Designing a minibinder against a Portibacter DUF4274 protein

The target is a DUF4274 domain-containing protein from Portibacter, possibly just one domain of it. The site is mostly helical, with some loop residues, and mixes hydrophobic and acidic side chains. The binder has 65 residues, forming two helices joined by a loop. Every structure and binding outcome here is computed, not measured.

Target sequence: MINDIIDAISDNEEEYEKRMLEFSEAQPFLLSFLLSEGFQVLDEQEKSLLFYLAMIIYFSITQEHEEPDTIELIDIQRTDEENWTLVDAKKFKTLKEIADYFFEDYEQEDLLAFVEDALGEDEEYEVSKIGRNVIFVSMKSFIDVLHVSIPTIEG

Starting binder: SELEEELEELKKELKDLIIELFSFGRLIITGKAGKIDKEELKEAQDRLEKTSKKYNKVREEAASQ

Predicted structure:
């Protein structure tokens, strides 16, 4: 599924460039979330990784479903605050602790695993310890709001 | 109208910036972060933030006409 999206982007760059613009028009508040002051702890490369992961998630979800209505800023902020509240209440400090907790019975397990894999140690680029936690929790929040916003299709 | 023309110009700029930022992220995840000019990356992100905010403001003004 996700590998199919990555391959499709390589094969159809112009189409996906249009879809990135369509995302910005359809989801201005999700875009604002990705650009928000809450991510100032991330360096510029970590912010670009965040944006890339968000686009792959969005394309993966909207490939097989109708595009959701505009997600309001309050909904993404509330979802993200709820996820961080769970992390804080459990006093998790590491990505492994956070991931083990959020993977329990998670319906979008493949997408969350993709995010975790992208944050793993790599010889060529290493995301900071704080950056890993911030990206993972925020991308889980991004998945959450998209998942609940997809219309059920009967027909 | 002047607002609709401004929206179209902002859309063009958003398109270019979004594509550029996605491409930087793709370089990072494929292990090619060393090819990225950090000053260009910062400038692109700052411009995307400013352009996105302006686009949203102009869109809201156009909707209230």
């Amino acid at each position: 599924m996700i590998n199919d999206i990555i391959d499709a982007i390589s094969d159809n760059e112009e189409e996906y460039e249009k879809r990135m613009l369509e995302f910005s028009e359809a989801q201005p508040f999700l875009l604002s979330f990705l650009l928000s002051e809450g991510f100032q702890v991330l360096d510029e490369q970590e912010k670009s990784l965040l944006f890339y992961l968000a686009m792959i998630i969005y394309f993966s979800i909207t490939q097989e479903h109708e595009e959701p209505d505009t997600i309001e800023l309050i909904d993404i902020q509330r979802t993200d605050e709820e996820n961080w509240t769970l992390v804080d209440a459990k006093k998790f400090k590491t990505l492994k602790e956070i991931a083990d907790y959020f993977f329990e019975d998670y319906e979008q397990e493949d997408l969350l695993a993709f995010v975790e894999d992208a944050l793993g140690e790599d010889e060529e680029y290493e995301v900071s310890k704080i950056g890993r936690n911030v990206i993972f929790v925020s991308m889980k929040s991004f998945i959450d709001v998209l998942h609940v916003s997809i219309p059920t299709i009967e027909g | 109208s002047e607002l609709e023309e401004e929206l179209e110009e902002l859309k063009k700029e958003l398109k270019d910036l979004i594509i550029e930022l996605f491409s930087f992220g793709r370089l990072i995840i494929t292990g090619k972060a060393g090819k990225i000019d950090k000053e260009e990356l910062k400038e692109a992100q700052d411009r995307l933030e400013k352009t996105s905010k302006k686009y949203n403001k102009v869109r809201e003004e156009a909707a209230s006409q």

All mutations are in the binder, and each trial is compared with the running best, initially the starting design.

1. Problem: How would you characterise the impact of Phe22Met on the bound state? Solution: It is predicted to be destabilised. The phenylalanine, in helix 1, touches target Ile9, Met20, Phe51, Tyr52, Met55 and Ile56. Methionine keeps only Tyr52 and Met55, probably filling this hydrophobic pocket less fully. The mutation is dropped.

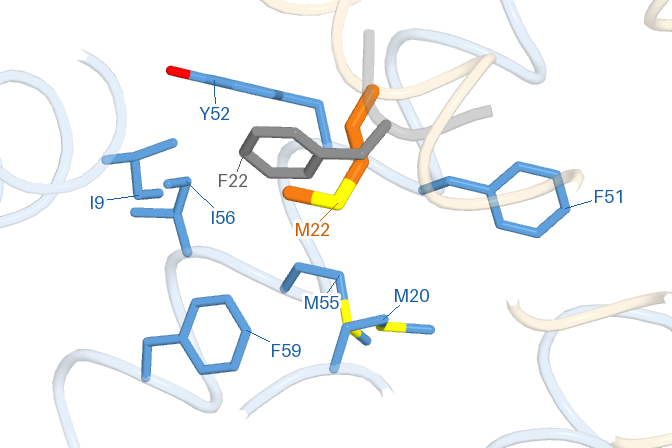
Phe22Met near target Phe51, Tyr52 and Met55, with the old side chain gray, the new one orange and target residues blue. The close-ups each come from a single predicted structure, whose polar contacts are dashed; the text follows the consensus of the predictions, so the two can differ.

2. Problem: After Leu21Lys, Gly25Arg, Tyr55Asn and Arg59Gln, does the binder bind more or less avidly? Solution: Far less avidly, by prediction, and all are dropped. In helix 1, Leu21 originally meets target Phe51 while Gly25 grazes Leu49 and Tyr52; in helix 2, Tyr55 skims target Glu25 and Arg59 meets Pro28. The variant has no reliable placement. Long charged side chains may suit the hydrophobic surface poorly, but no mutation is isolated.

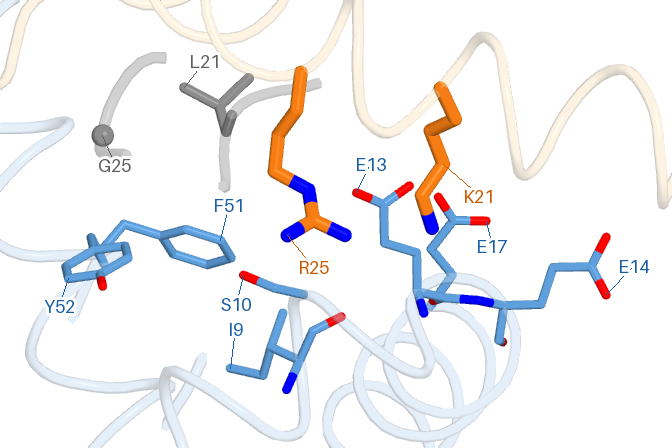
Gly25Arg and Leu21Lys laid onto the earlier pose, near target Phe51 and Tyr52.

3. Problem: How does Ile29Phe fare against the running best? Solution: It is predicted to fare better, and is kept. This helix 1 position retains target Leu49, Tyr52, Phe114 and Ala118, and adds Ile6 and Leu53. The larger ring plausibly covers more of this hydrophobic patch.

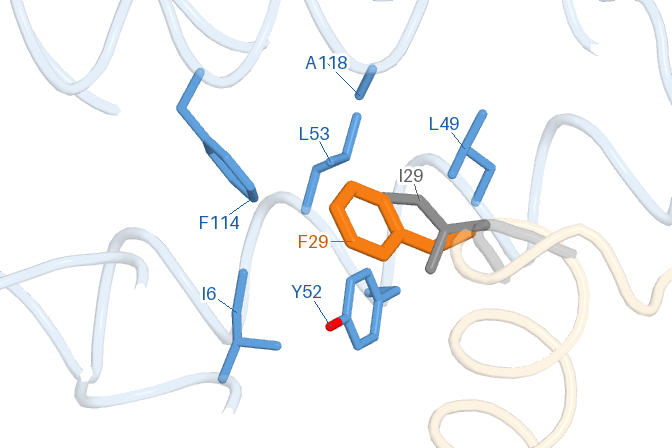
Ile29Phe among target Ile6, Leu49, Tyr52, Leu53, Phe114 and Ala118.

4. Problem: State whether combining Phe22Tyr, Phe29Leu, Leu48Glu and Glu49Arg is favourable for binding. Solution: It is predicted to be highly unfavourable, and is discarded. Both helix 1 phenylalanines give up their hydrophobic seats, helix 2 changes beside target Leu35, and no dependable pose emerges. A buried hydroxyl or a charge against leucine could be costly, though the causes cannot be separated.

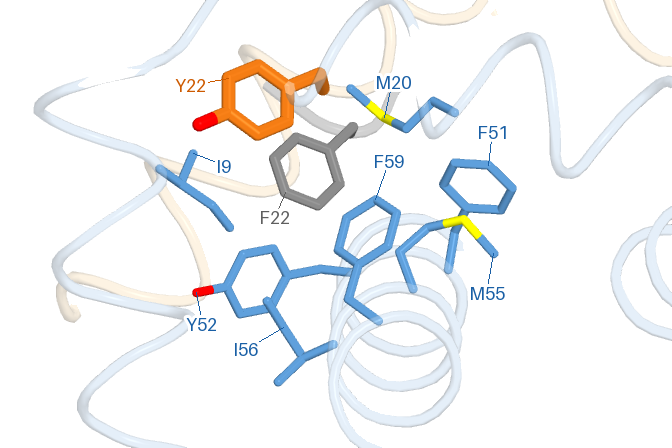
Phe22Tyr laid onto the earlier pose, near target Met20, Phe51 and Tyr52.

5. Problem: Does Glu49His improve recognition of the target? Solution: No, predicted recognition worsens, so it is dropped. This helix 2 residue trades a glancing contact with target Leu35 for one with Gln40, and binder Arg59 leaves target Pro28. These small shifts do not clearly explain the result.

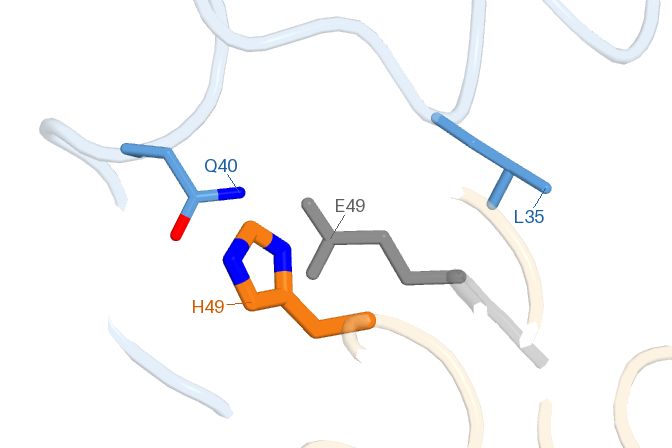
Glu49His near target Leu35 and Gln40.

6. Problem: What does Leu48Phe do to the bound state? Solution: Its computed stability is about the same, and leucine stays. The ring, in helix 2, adds target Leu31 to the contact with Leu35, but binder Arg26 and Gln45 lose hydrogen bonds. Gains and losses may cancel.

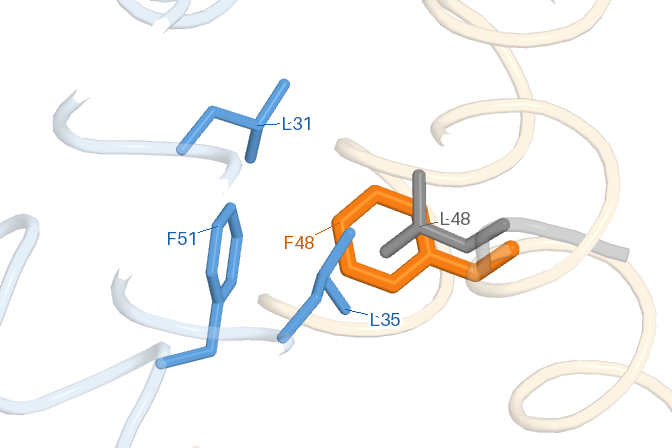
Leu48Phe beside target Leu31, Leu35 and Phe51.

7. Problem: After Phe29Arg, is binding more or less avid? Solution: Apparently neither; predicted binding is about unchanged, and phenylalanine stays. Arginine keeps target Leu49, Tyr52 and Ala118 but loses Ile6, Leu53 and Phe114. Its long aliphatic stem may partly replace the ring, suggesting that reach matters more here than aromaticity.

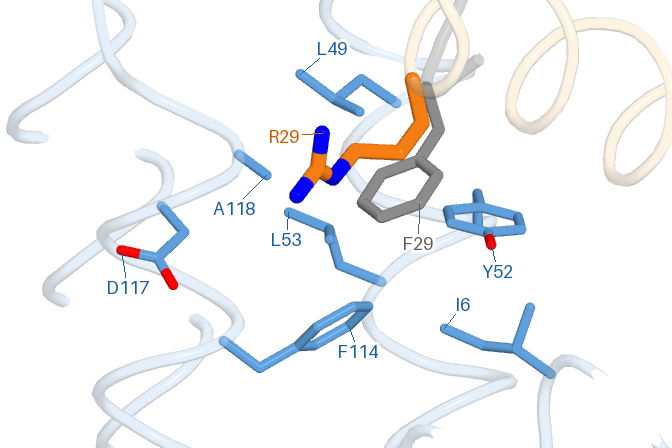
Phe29Arg near target Leu49, Tyr52, Asp117 and Ala118.

8. Problem: Could you describe how Gln45Val compares with the running best? Solution: It fares better in the prediction, and is carried forward. The helix 2 glutamine hydrogen-bonds to target Ser48 and the Glu44 backbone, and touches Lys47. Valine simply rests against Glu44, while the backbone of binder Gly34 gains a hydrogen bond to target Glu124. A compact, neutral side chain may let the helix settle more easily.

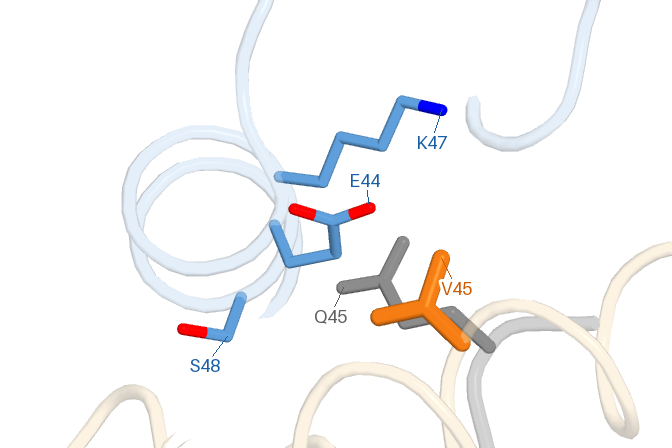
Gln45Val beside target Glu44, Lys47 and Ser48.

9. Problem: Is Lys11Ala favourable or unfavourable for binding? Solution: Favourable, as modelled, and it is kept. The helix 1 lysine, salt-bridged to target Glu25 at the start, by now only brushes it. Alanine sits against Glu25 and makes a backbone hydrogen bond to target Ser24. Binder Leu14 and Ile18 gain target Leu31 and Phe23 respectively, although some contact with Phe51 goes. Less bulk probably allows a closer approach.

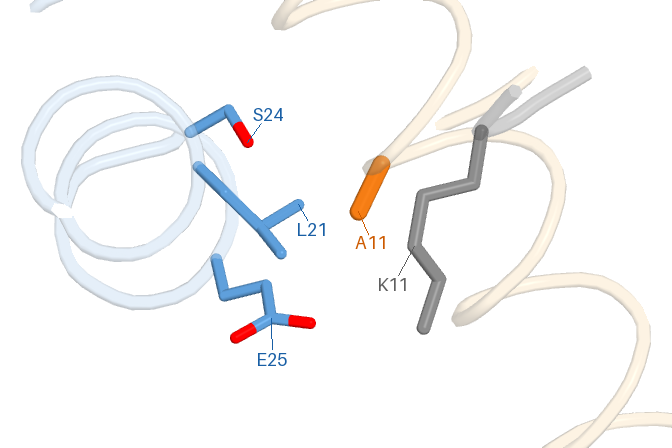
Lys11Ala near target Leu21, Ser24 and Glu25.

10. Problem: Do Ala11Arg, Arg26Ser, Phe29Trp and Asn56His together improve recognition? Solution: No, computed recognition worsens greatly, and none is kept. Binder Arg11 loses target Ser24 and Glu25. Binder Ser26 still touches target Tyr52, Trp29 adds Ile6, and His56 in helix 2 retains the hydrogen bond to Ser32. Renewed bulk at position 11 is a plausible but unisolated cause.

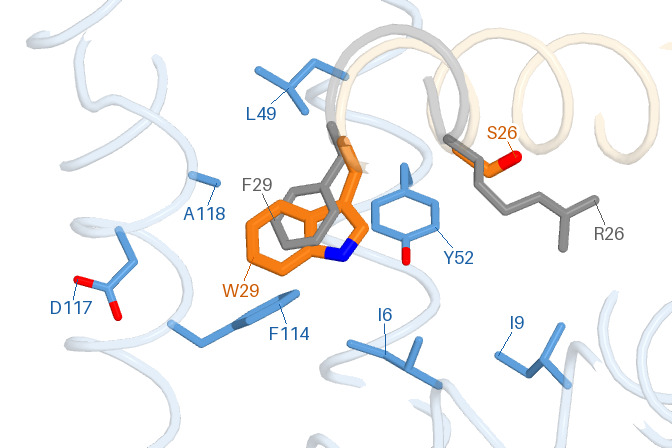
Phe29Trp and Arg26Ser near target Ile6, Tyr52, Phe114 and Ala118.

11. Problem: How would you characterise the effect of Ser64Ala on the bound state? Solution: It is predicted to be essentially unaltered, and serine stays. At the end of helix 2, neither side chain makes lasting contact with the target.

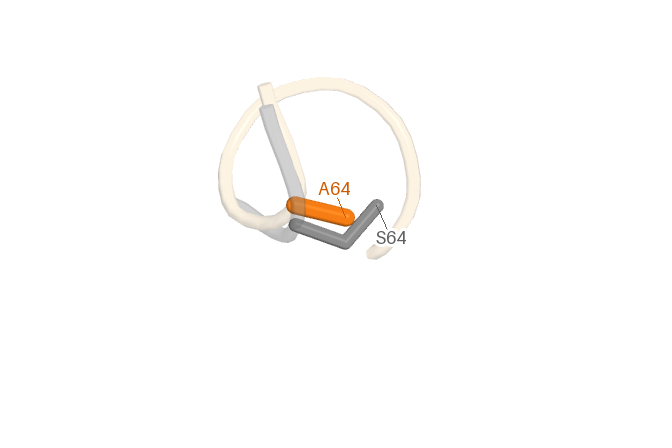
Ser64Ala, with no target residue close enough to be drawn.

12. Problem: After Val45Asp, does the binder hold the target more or less avidly? Solution: Much less avidly, the prediction suggests, so valine stays. Aspartate forms a salt bridge with target Lys47 but also places negative charge beside Glu44. Binder Ala11 loses target Ser24 and Glu25 as well. Repulsion seems to outweigh the new ion pair.

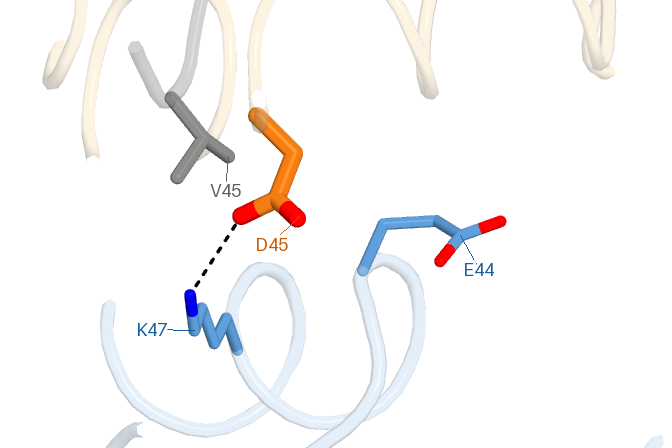
Val45Asp near target Glu44 and Lys47.

13. Problem: How does Lys15Ile fare against the running best? Solution: It is predicted to fare far worse, and is dropped. The helix 1 lysine lies along target Met20 and Leu21. Isoleucine keeps Leu21 but exchanges Met20 for Ser24, and binder Ala11 and Leu14 lose contacts. A short, branched side chain may fit less well than a long, flexible one.

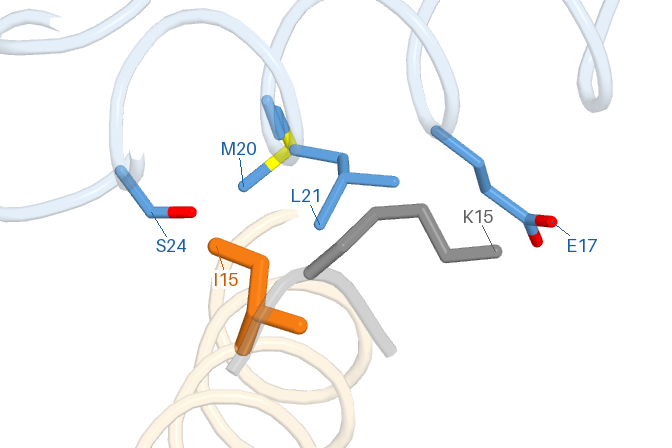
Lys15Ile near target Glu17, Met20, Leu21 and Ser24.

14. Problem: State whether Leu14Thr is favourable for binding. Solution: It is computed to be unfavourable, so leucine stays. Leucine, in helix 1, presses against target Ser24 and Leu31, whereas threonine scarcely reaches Leu31, and binder Ala11 loses its contacts. The smaller, more polar residue probably loosens this end of the interface.

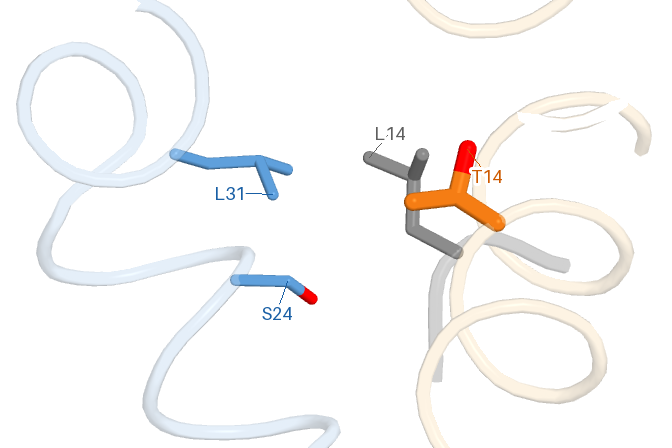
Leu14Thr beside target Ser24 and Leu31.

15. Problem: Do Ile19Val, Ala33Tyr, Glu49Gly and Arg59Met improve recognition? Solution: No, predicted recognition is far poorer, and all are discarded. Binder Val19 adds target Tyr16, and Tyr33 in the loop hydrogen-bonds to target Asp122. However, Gly49 forfeits a salt bridge to target Lys47, and Met59 loses target Pro28. Glycine may also weaken helix 2, but blame cannot be assigned.

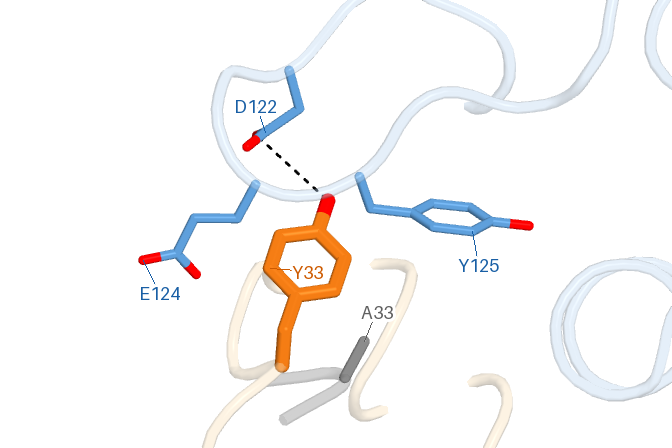
Ala33Tyr beside target Asp122, Glu124 and Tyr125.

16. Problem: What is the impact of Leu41Phe on the bound state? Solution: It is predicted to be severely destabilised, and leucine stays. The helix 2 leucine nestles against target Glu44 and Gln45; with phenylalanine, the binder cannot be placed with confidence. The rigid ring may be too bulky.

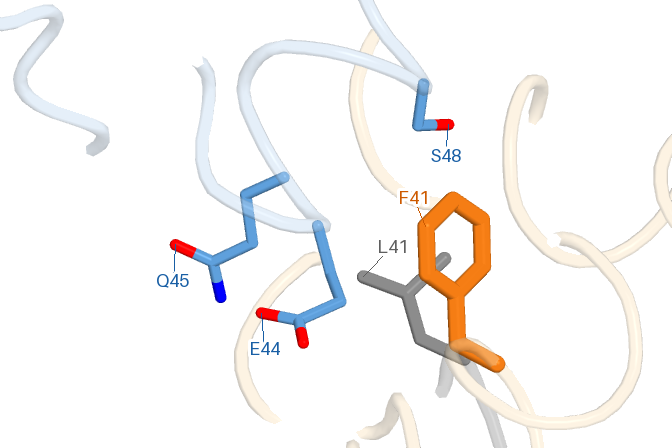
Leu41Phe near target Glu44, Gln45 and Ser48.

17. Problem: After Lys15Arg, Phe22Met, Lys38Leu and Ala62Phe, is binding more or less avid? Solution: More avid, by prediction, and all are carried forward. Binder Arg15 adds acidic target Glu17 to Met20 and Leu21. In helix 2, Leu38 firms up a marginal contact with target Gln45, while Phe62 has no steady partner. Met22 again keeps only target Tyr52 and Met55. It was predicted to weaken binding alone in an earlier design, so the others may compensate, but none can be credited individually.

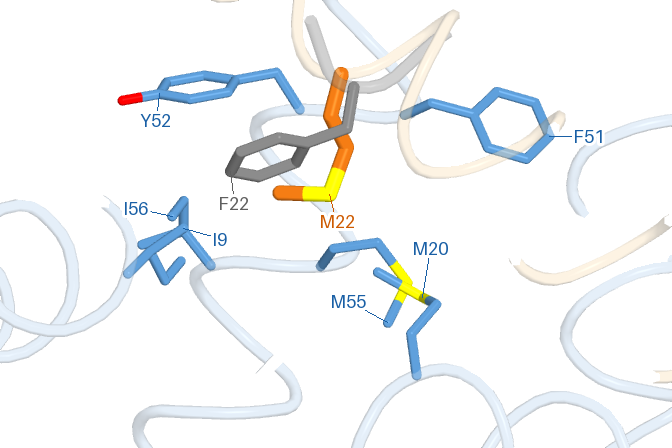
Phe22Met among target Ile9, Met20, Phe51, Tyr52, Met55 and Ile56.

18. Problem: How does Arg26Met compare with the running best? Solution: It fares about equally in the model, and arginine stays. Methionine loses the hydrogen bond to target Ser10 but still leans on Tyr52 from helix 1, suggesting that the charged tip contributes little.

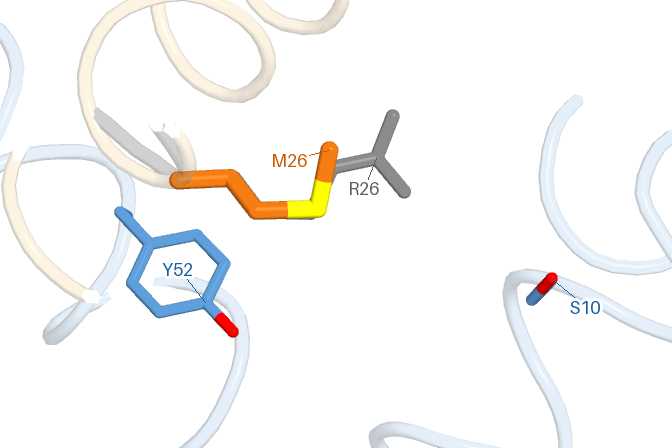
Arg26Met beside target Ser10 and Tyr52.

19. Problem: Is Ala33Ile favourable or unfavourable for binding? Solution: Strongly unfavourable, as predicted, and it is dropped. The loop alanine tucks against target Tyr125, while the isoleucine variant yields no trustworthy pose. Extra bulk may crowd this contact or distort the loop.

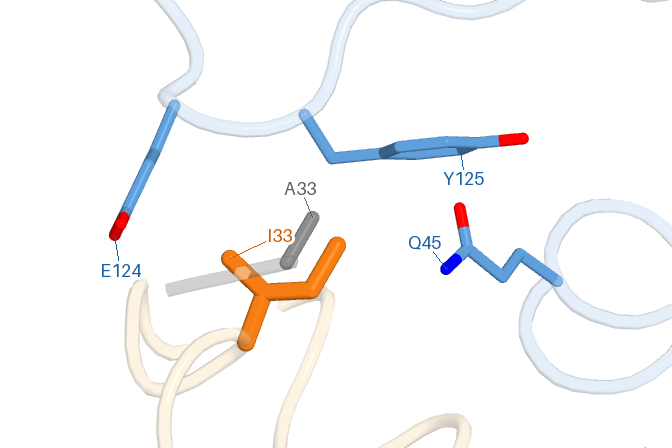
Ala33Ile near target Gln45, Glu124 and Tyr125.

The overall best design comes from trial 17 and carries Lys11Ala, Lys15Arg, Phe22Met, Ile29Phe, Lys38Leu, Gln45Val and Ala62Phe. It is predicted to bind far better than the start, with a confidently modelled interface.

Final binder: SELEEELEELAKELRDLIIELMSFGRLIFTGKAGKIDLEELKEAVDRLEKTSKKYNKVREEFASQ

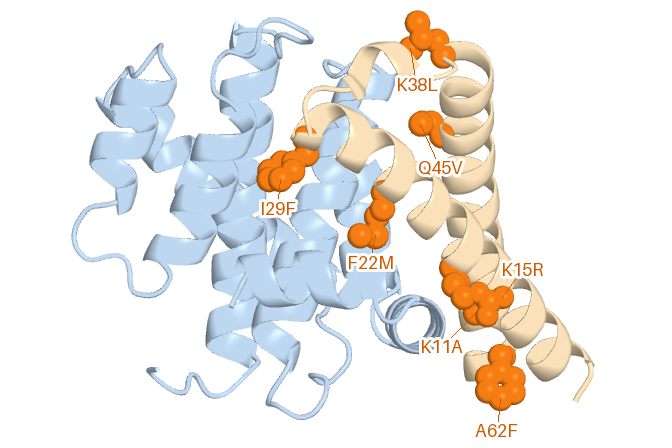
The final complex, with the target pale blue, the binder pale orange and side chains that differ from the start as orange spheres.

The predictions favour a binder whose first helix covers the target's hydrophobic surface. Binder Ile18, Leu21 and position 22 meet the region around target Phe51, Tyr52 and Met55, with phenylalanine preferred at 22 when compared directly with methionine. Position 29 wants a large side chain against target Tyr52 and Ala118, and position 26 accepts arginine or methionine. Near target Met20 to Leu31, the models favour a small residue at binder position 11, leucine at 14 and a long basic side chain at 15. Near target Glu44, they favour leucine at 41 and compact, neutral valine at 45, while loop position 33 does best as alanine.

The predictions argue against added bulk at binder positions 33 and 41, short branched residues at 14 and 15, histidine at 49, and negative charge facing target Glu44, even when it brings a salt bridge.